Designing a minibinder for a methyl-accepting chemotaxis protein

The surface this binder covers is a long, helical stretch of a methyl-accepting chemotaxis protein from Burkholderiaceae. It is rich in isoleucine, valine, leucine and alanine, with polar and charged side chains among them. The binder, 65 residues long, lays two helices and a trailing loop along it.

Target sequence: VAQGNVDLSQRTEEQAASLEETAASMEELTSTVKHNTDNARQGSTLAVTASRTATSGGDVVRQVMGTMDDITSSSRKVAEIISVIEGIAFQTNILALNAAVEAARAGEQGRGFAVVAGEVRTLAQRSAVAAKEIKELIETSVSHVAAGSQLVAGAGTTMDEIVRSVKRVSDIMGEIASASAEQSTGIEQVNVAVAQMDEVTQQNAALVEQA

Starting binder: MKERIKKLKKWVKEEGKDGSPFFKAIRKYLLDILDDLEDALEILEEINEAIKAGDYSPLAKKKLN

In silico complex, binder last:
Amino acid sequence: VAQGNVDLSQRTEEQAASLEETAASMEELTSTVKHNTDNARQGSTLAVTASRTATSGGDVVRQVMGTMDDITSSSRKVAEIISVIEGIAFQTNILALNAAVEAARAGEQGRGFAVVAGEVRTLAQRSAVAAKEIKELIETSVSHVAAGSQLVAGAGTTMDEIVRSVKRVSDIMGEIASASAEQSTGIEQVNVAVAQMDEVTQQNAALVEQA
Amino acid sequence: MKERIKKLKKWVKEEGKDGSPFFKAIRKYLLDILDDLEDALEILEEINEAIKAGDYSPLAKKKLN
């Protein structure tokens, strides 16, 4: 009986210390769960903002691609006009040759006309060379725009990937908020149990003193 | 052929208005080439008409420069 009271007294003191420690731990867990809930809500808000930013970036990418298509289309129309100019320069060169031949057939009377026709022929040849050089520059520029278009399309794909990844983050934040709500309920249940154990501990302490 | 040149000049003027500085530079160069070709064709017409008429005056020469 005396040994039983000594054992009970010591176990009651150890239980009281353990309950104080458990209660402190529950207070800390309550605070942590509240912070987790707040962090999950903030994370969800940031995910929505990031999704909007990525969607806006995708819209800009589409506008840039449209502009690049317009540049390519206009450049190809200019290249067609340059090809027509090359044809006109070639025909002018032939007409000038014919005029020079006809002027030469007039002998001395046509000498001045033959010189002028030769000068026109040189001008036609220079025009053809110039048109060809511009055509090559335009074709190079179209090639550069096509390469840029591919890079911009890749940026669009990246924006789509960001939207999808951010939606997954938003879903995870929702799961964390839900788990935190369940943890809060569980902590409340533990608090109730701790209160009941505290009552029993007080009862045991009272029994030890009667003895 | 001169009508084609006039149509091309009109198109170059209209299409190049909203272009980059690169397109604006090309527009001017294209118009210069087309002006030169138009002048060349006019001179050749004058030479051919003068040869048919037997008139070898120097007036057709002046427009090339």

All structures and binding outcomes here are computed predictions, with no affinity measurements behind them. Every substitution is in the binder. Each candidate is made from, and compared with, the best design so far, called the parent sequence.

Would leucine 30 to phenylalanine hurt the binder's grip on the target?

Result: Yes, it is predicted to hurt. Leu30, in the second helix, rests against target Ile82. The candidate has no reliable modelled pose, so its new contacts are unknown, but a rigid ring may fit poorly here.

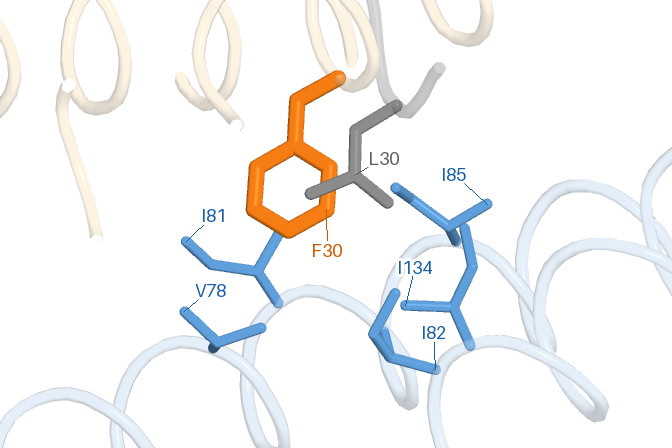
Leucine 30 to phenylalanine near target Val78, Ile81, Ile82 and Ile85, with the old side chain gray, the new one orange and target residues blue. The close-ups each come from a single predicted structure, whose polar contacts are dashed; only those that persist from model to model count as bonds in the text.

Following leucine 8 to methionine and alanine 50 to leucine, how does the binder compare with the parent sequence?

Result: It is predicted to bind worse. Leu8, in the first helix, meets target Ile81 and Val84, while Ala50, in the second, meets target Phe113. Both replacements stay hydrophobic, which suggests a problem of shape, but the pose is uncertain and neither can be singled out.

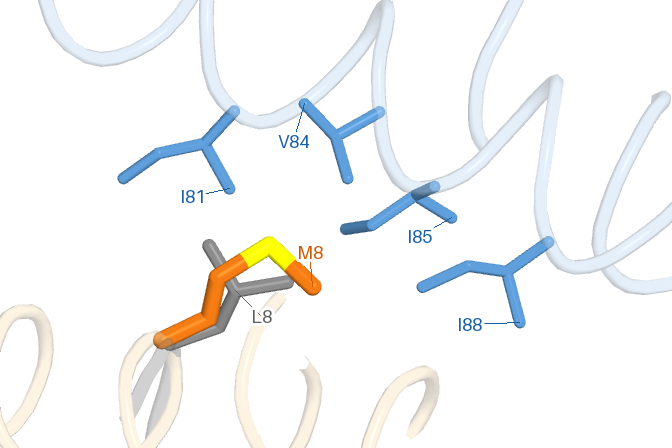
Leucine 8 to methionine beside target Ile81, Val84, Ile85 and Ile88.

Are leucine 8 to phenylalanine and tyrosine 56 to phenylalanine likely to make the binder stickier?

Result: No, it is predicted to be less sticky. Tyr56, in the loop, lies against target Ala106, Gln109, Gly110 and Phe113. The pair removes its hydroxyl and adds bulk where Leu8 meets target Ile81 and Val84. No dependable pose emerges, and either change could be responsible.

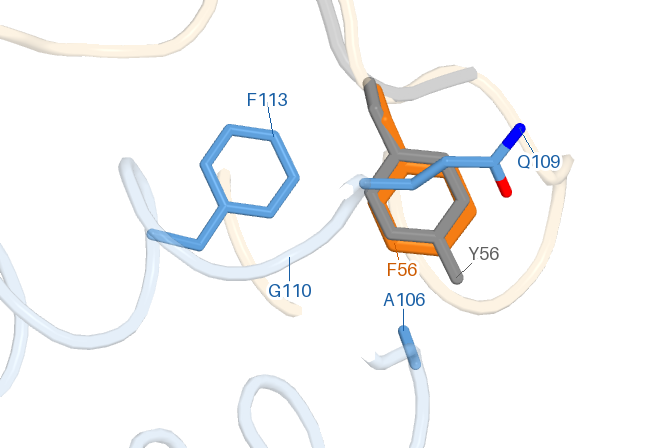
Tyrosine 56 to phenylalanine beside target Ala106, Gln109, Gly110 and Phe113.

In what direction, if any, would tyrosine 56 to leucine move binding?

Result: Downward, by prediction. The small target residues Ala106 and Gly110 plausibly leave room for a flat ring next to Phe113. Leucine offers neither the ring nor its polar tip, although the new placement is too uncertain to show which matters.

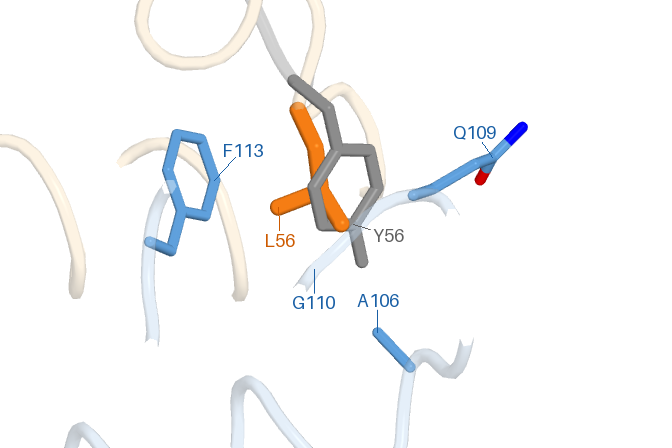
Tyrosine 56 to leucine beside target Ala106, Gln109, Gly110 and Phe113.

Would you expect aspartate 36 to methionine and leucine 64 to isoleucine to help the binder engage the target?

Result: No, they are expected to hinder it. Asp36, in the second helix, touches target Leu123, and Leu64, near the chain's end, meets target Glu119, Val120 and Leu123. Methionine looks a natural partner for leucine, yet the pair yields no trustworthy pose, and the old contacts do not explain why.

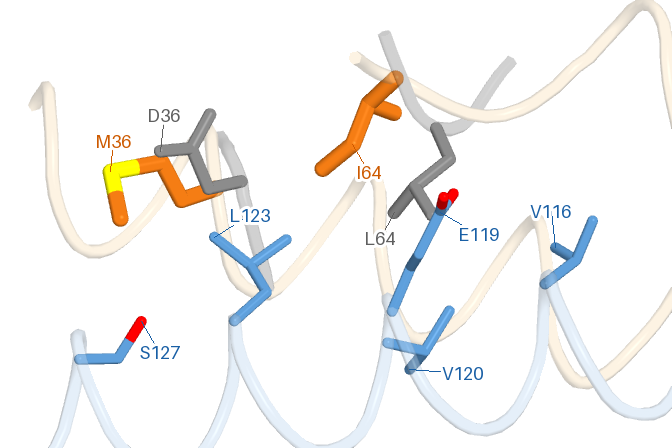
Leucine 64 to isoleucine and aspartate 36 to methionine around target Glu119, Val120 and Leu123.

Would isoleucine 51 to valine and tyrosine 56 to isoleucine weaken the binder's hold?

Result: Yes, they are predicted to. Ile51, late in the second helix, reaches target Glu102, Ala103 and Phe113, beside the patch Tyr56 covers. Both replacements are smaller and may leave this end underfilled, though the pose is unresolved and their effects cannot be separated.

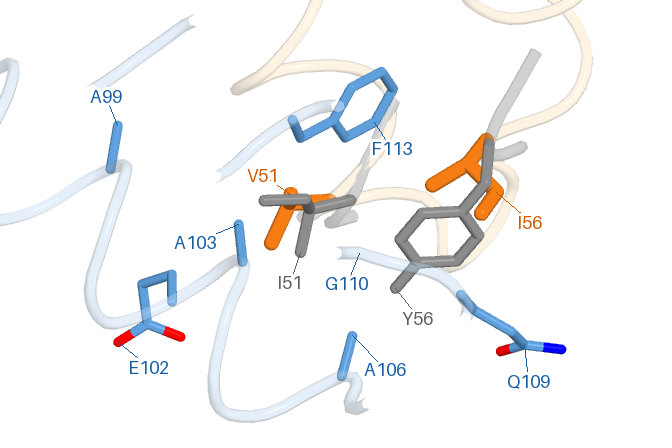
Tyrosine 56 to isoleucine and isoleucine 51 to valine, laid onto the parent's pose near target Glu102, Ala103, Ala106 and Phe113.

Following leucine 30 to tryptophan and aspartate 55 to tyrosine, how does binding compare with the parent's?

Result: It is predicted to be worse. Asp55, in the loop, only grazes target Phe113, while Leu30 sits against target Ile82. The candidate cannot be placed reliably. A ring at position 30 may again be awkward, but the loop change could also contribute.

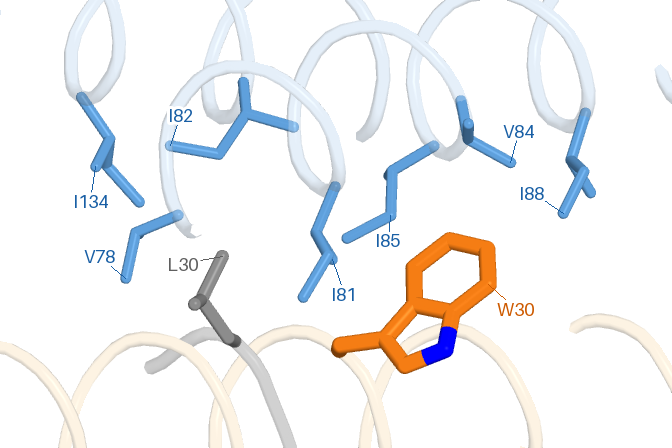
Leucine 30 to tryptophan, laid onto the parent's pose near target Val78, Ile81, Ile82 and Ile85.

Are isoleucine 26 to threonine and lysine 61 to arginine likely to make the binder stickier?

Result: No, predicted binding is about the same. In the second helix, Ile26 leans on target Ile134, whereas Thr26 just brushes target Val78. Loop position 61 makes no lasting contact either way. Binder Phe22, Leu37 and Ile47 pick up target Ser75, Ile88 and Ala117, respectively, while binder Leu64 loses target Val120, so gains and losses may cancel. The parent is still the starting design.

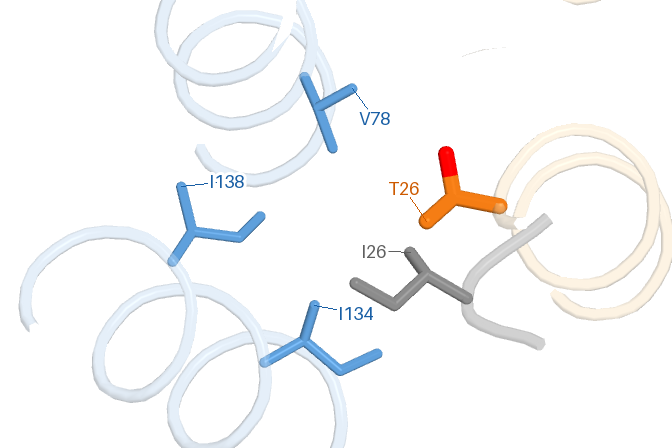
Isoleucine 26 to threonine near target Val78, Ile134 and Ile138.

Which way, if any, would glutamate 42 to aspartate and serine 57 to histidine move binding?

Result: Upward, by prediction. Position 42, in the second helix, has no lasting target contact before or after, and loop position 57 only skims target Phe113 with either side chain. The contacts do not explain the gain. Both substitutions are carried forward in the new parent sequence.

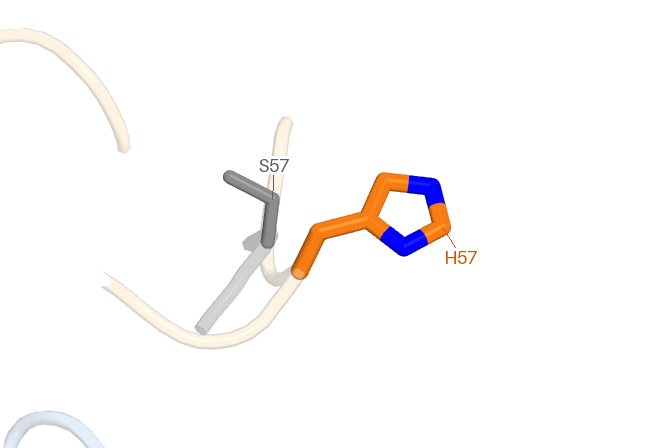
Serine 57 to histidine, with no target residue close enough to be drawn.

Would you expect leucine 37 to glutamine and lysine 61 to methionine to help engagement?

Result: No, they are expected to hinder it. Leu37, midway along the second helix, nestles against target Ala89, Thr92 and Ser127, while Lys61 has no regular partner. Burying a polar amide in place of leucine is a plausible cost, but it is not tested alone and the pose is uncertain.

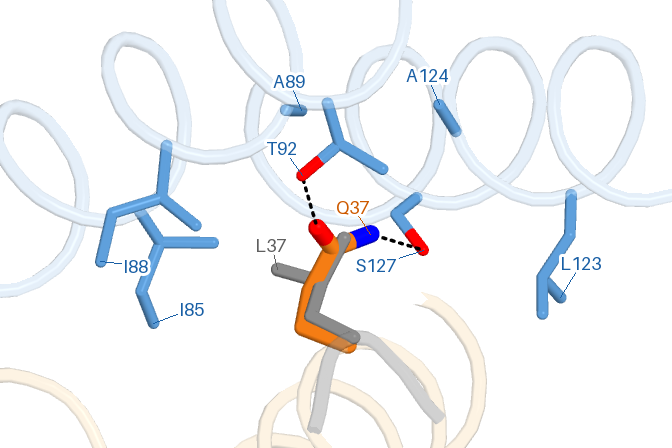
Leucine 37 to glutamine among target Ile88, Ala89, Thr92 and Ser127.

Would leucine 41 to threonine and aspartate 55 to isoleucine hurt how the binder sticks?

Result: Yes, they are predicted to hurt badly. Leu41, in the second helix, covers target Thr92, and Asp55 sits at the fringe of target Phe113. Threonine is shorter and less suited to helices, while isoleucine removes a charge from the loop. Either might matter, and there is no credible pose to consult.

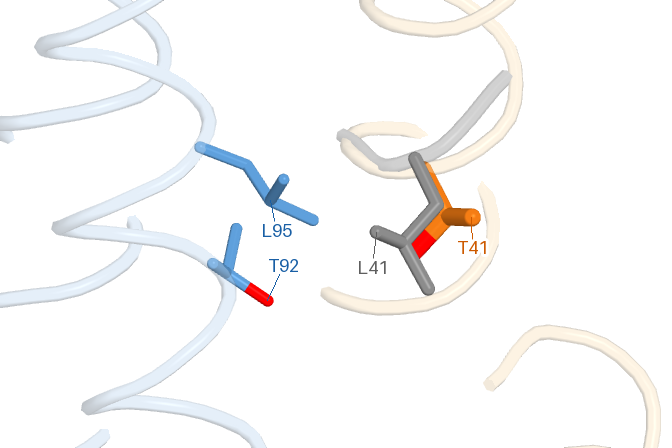
Leucine 41 to threonine beside target Thr92 and Leu95.

Following arginine 4 to phenylalanine and alanine 40 to threonine, how does the binder compare with its parent?

Result: It is predicted to bind much worse. Arg4, in the first helix, lies against target Ile88. Ala40, in the second, lightly touches target Thr92, Val120 and Leu123, where a branched side chain might crowd the helices. With two changes and no settled pose, that remains a guess.

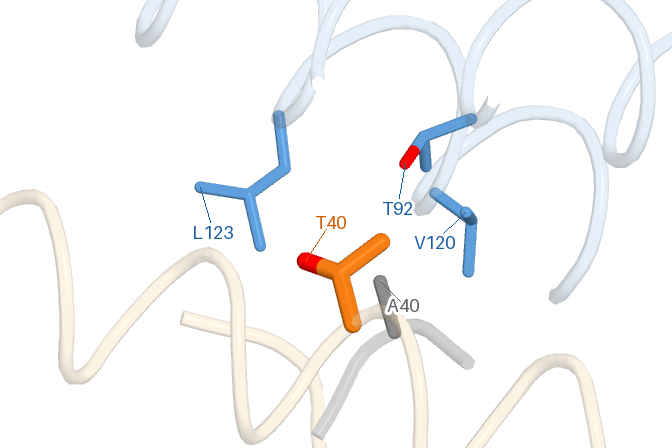
Alanine 40 to threonine facing target Thr92, Val120 and Leu123.

Is tyrosine 56 to phenylalanine, on its own, likely to make the binder stickier?

Result: No, it is predicted to be less sticky. The ring that meets target Ala106, Gln109, Gly110 and Phe113 is kept, yet the pose becomes unreliable. This suggests that the hydroxyl matters, although the parent shows no hydrogen bond from it to the target.

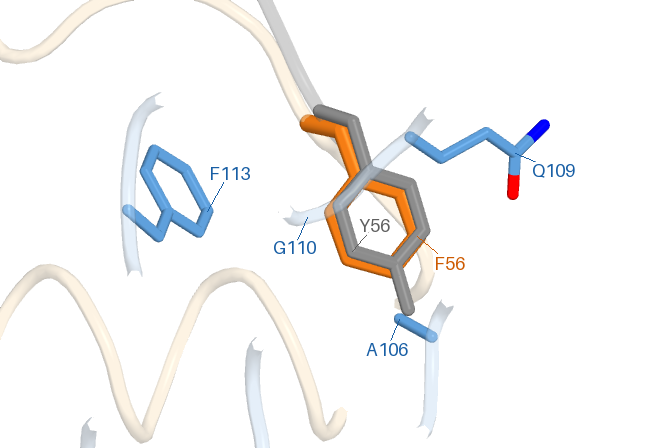
Tyrosine 56 to phenylalanine next to target Ala106, Gln109, Gly110 and Phe113.

In what direction, if any, would leucine 30 to glutamine move binding?

Result: Sharply upward, by prediction. Where Leu30 meets target Ile82, Gln30 lies against Ile81, Ile82 and Ile85 and forms a hydrogen bond to the backbone of target Val78. Binder Ile26 also gains contact with Val78. Glutamine's slim, flexible stem probably fits among the isoleucines while its amide fixes the helix in place. This candidate becomes the parent sequence.

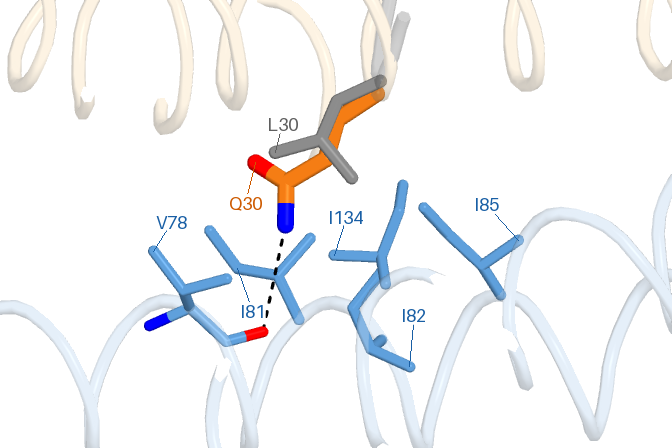
Leucine 30 to glutamine among target Val78, Ile81, Ile82 and Ile85.

Would you expect phenylalanine 22 to isoleucine and asparagine 65 to glutamine to help engagement?

Result: No, they are expected to hinder it. Phe22, early in the second helix, covers target Leu137 and Ile138, and the terminal Asn65 makes a backbone hydrogen bond with target Arg126. Neither replacement keeps a stable contact. Binder Ile26 also loses target Ile134, though binder Leu64 gains target Val120. The combined losses probably account for the decline.

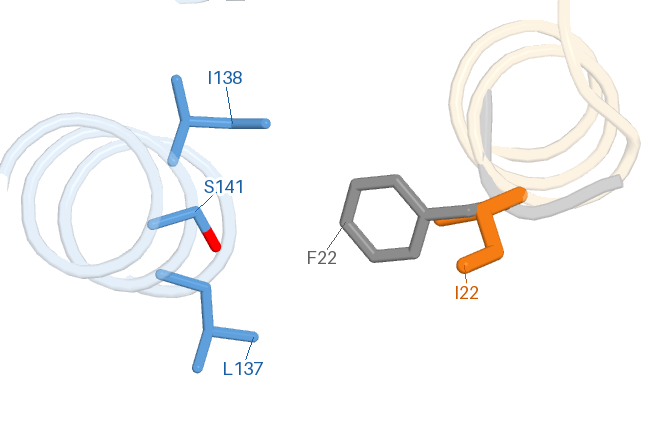
Phenylalanine 22 to isoleucine near target Leu137, Ile138 and Ser141.

Would alanine 50 to glycine hurt the binder's hold?

Result: No, the prediction shows no real effect. Without its methyl group, position 50 keeps only a faint contact with target Phe113, while binder Leu64 gains target Val120 and Leu123. The methyl seems to contribute little, or its loss is offset. The parent keeps Ala50.

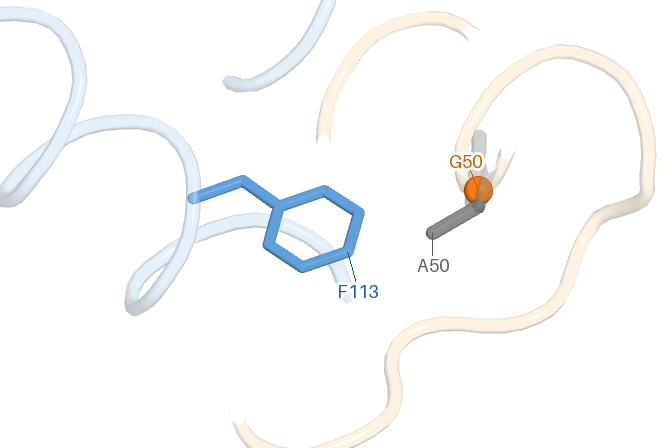
Alanine 50 to glycine beside target Phe113.

Following glutamine 30 to phenylalanine, how does the binder compare with the parent sequence?

Result: It is predicted to bind much worse. Phenylalanine cannot reproduce the hydrogen bond to target Val78, and its ring may crowd target Ile81, Ile82 and Ile85. No firm pose is found, but the outcome agrees with the earlier aromatic substitutions here.

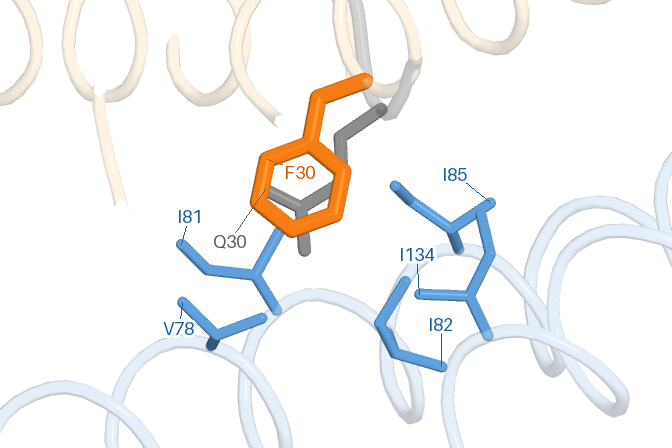
Glutamine 30 to phenylalanine among target Val78, Ile81, Ile82 and Ile85.

Are tryptophan 11 to methionine and tyrosine 29 to lysine likely to make the binder stickier?

Result: Yes, it is predicted to be stickier. Met11, in the first helix, keeps tryptophan's contact with target Ile81. In the second helix, Tyr29 rests on target Ala130 and Ile134, whereas Lys29 merely grazes Ile134. Binder Arg4 gains target Ile88 and binder Ile33 gains target Ile85, while Gln30 loses target Ile81. Shedding bulky rings may let the helices settle better, but neither change can be credited alone. Both are kept.

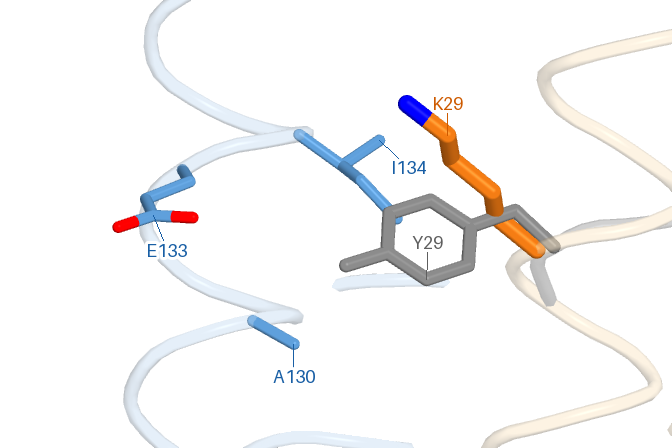
Tyrosine 29 to lysine near target Ala130, Glu133 and Ile134.

That candidate is the best overall, with a confidently modelled interface and far better predicted binding than the start. It carries Met11, Lys29, Gln30, Asp42 and His57.

Final binder: MKERIKKLKKMVKEEGKDGSPFFKAIRKKQLDILDDLEDALDILEEINEAIKAGDYHPLAKKKLN

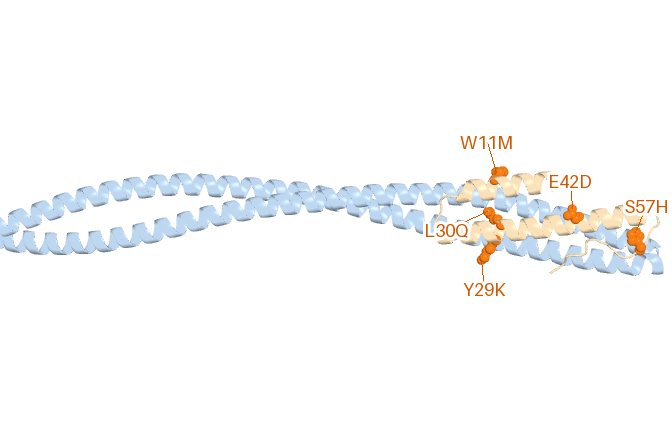
The whole final complex, with the target pale blue, the binder pale orange and side chains that differ from the start as orange spheres.

For this target, the predictions favor a long, mostly aliphatic binding face with well-placed polar groups. The clearest preferences are binder Gln30, hydrogen bonding to the backbone of target Val78, and binder Tyr56, hydroxyl included, over target Ala106, Gln109, Gly110 and Phe113.

The modelled interface also rests on binder Ile5, Leu8, Met11 and Val12 along target Ile81, Val84 and Ile88, with a salt bridge from binder Glu15 to target Lys77. Binder Ile33, Leu34, Leu37, Leu41, Leu44, Ile47 and Ile51 form a hydrophobic stripe across target Ile85, Thr92, Val120 and Phe113. At one end, binder Phe22 and Phe23 cover target Leu137, Ile138 and Val78. Many of these positions are untested or changed only in pairs, so their preferences are less certain.

The predictions argue against aromatic rings at binder position 30 and against replacing Tyr56 with a purely hydrophobic residue. More tentatively, they discourage polar side chains at 37 and 41, extra bulk at 40, and the loss of Phe22 or Asp55. Positions 26, 50 and 61 tolerate some change, and positions 11 and 29 do not appear to need their rings.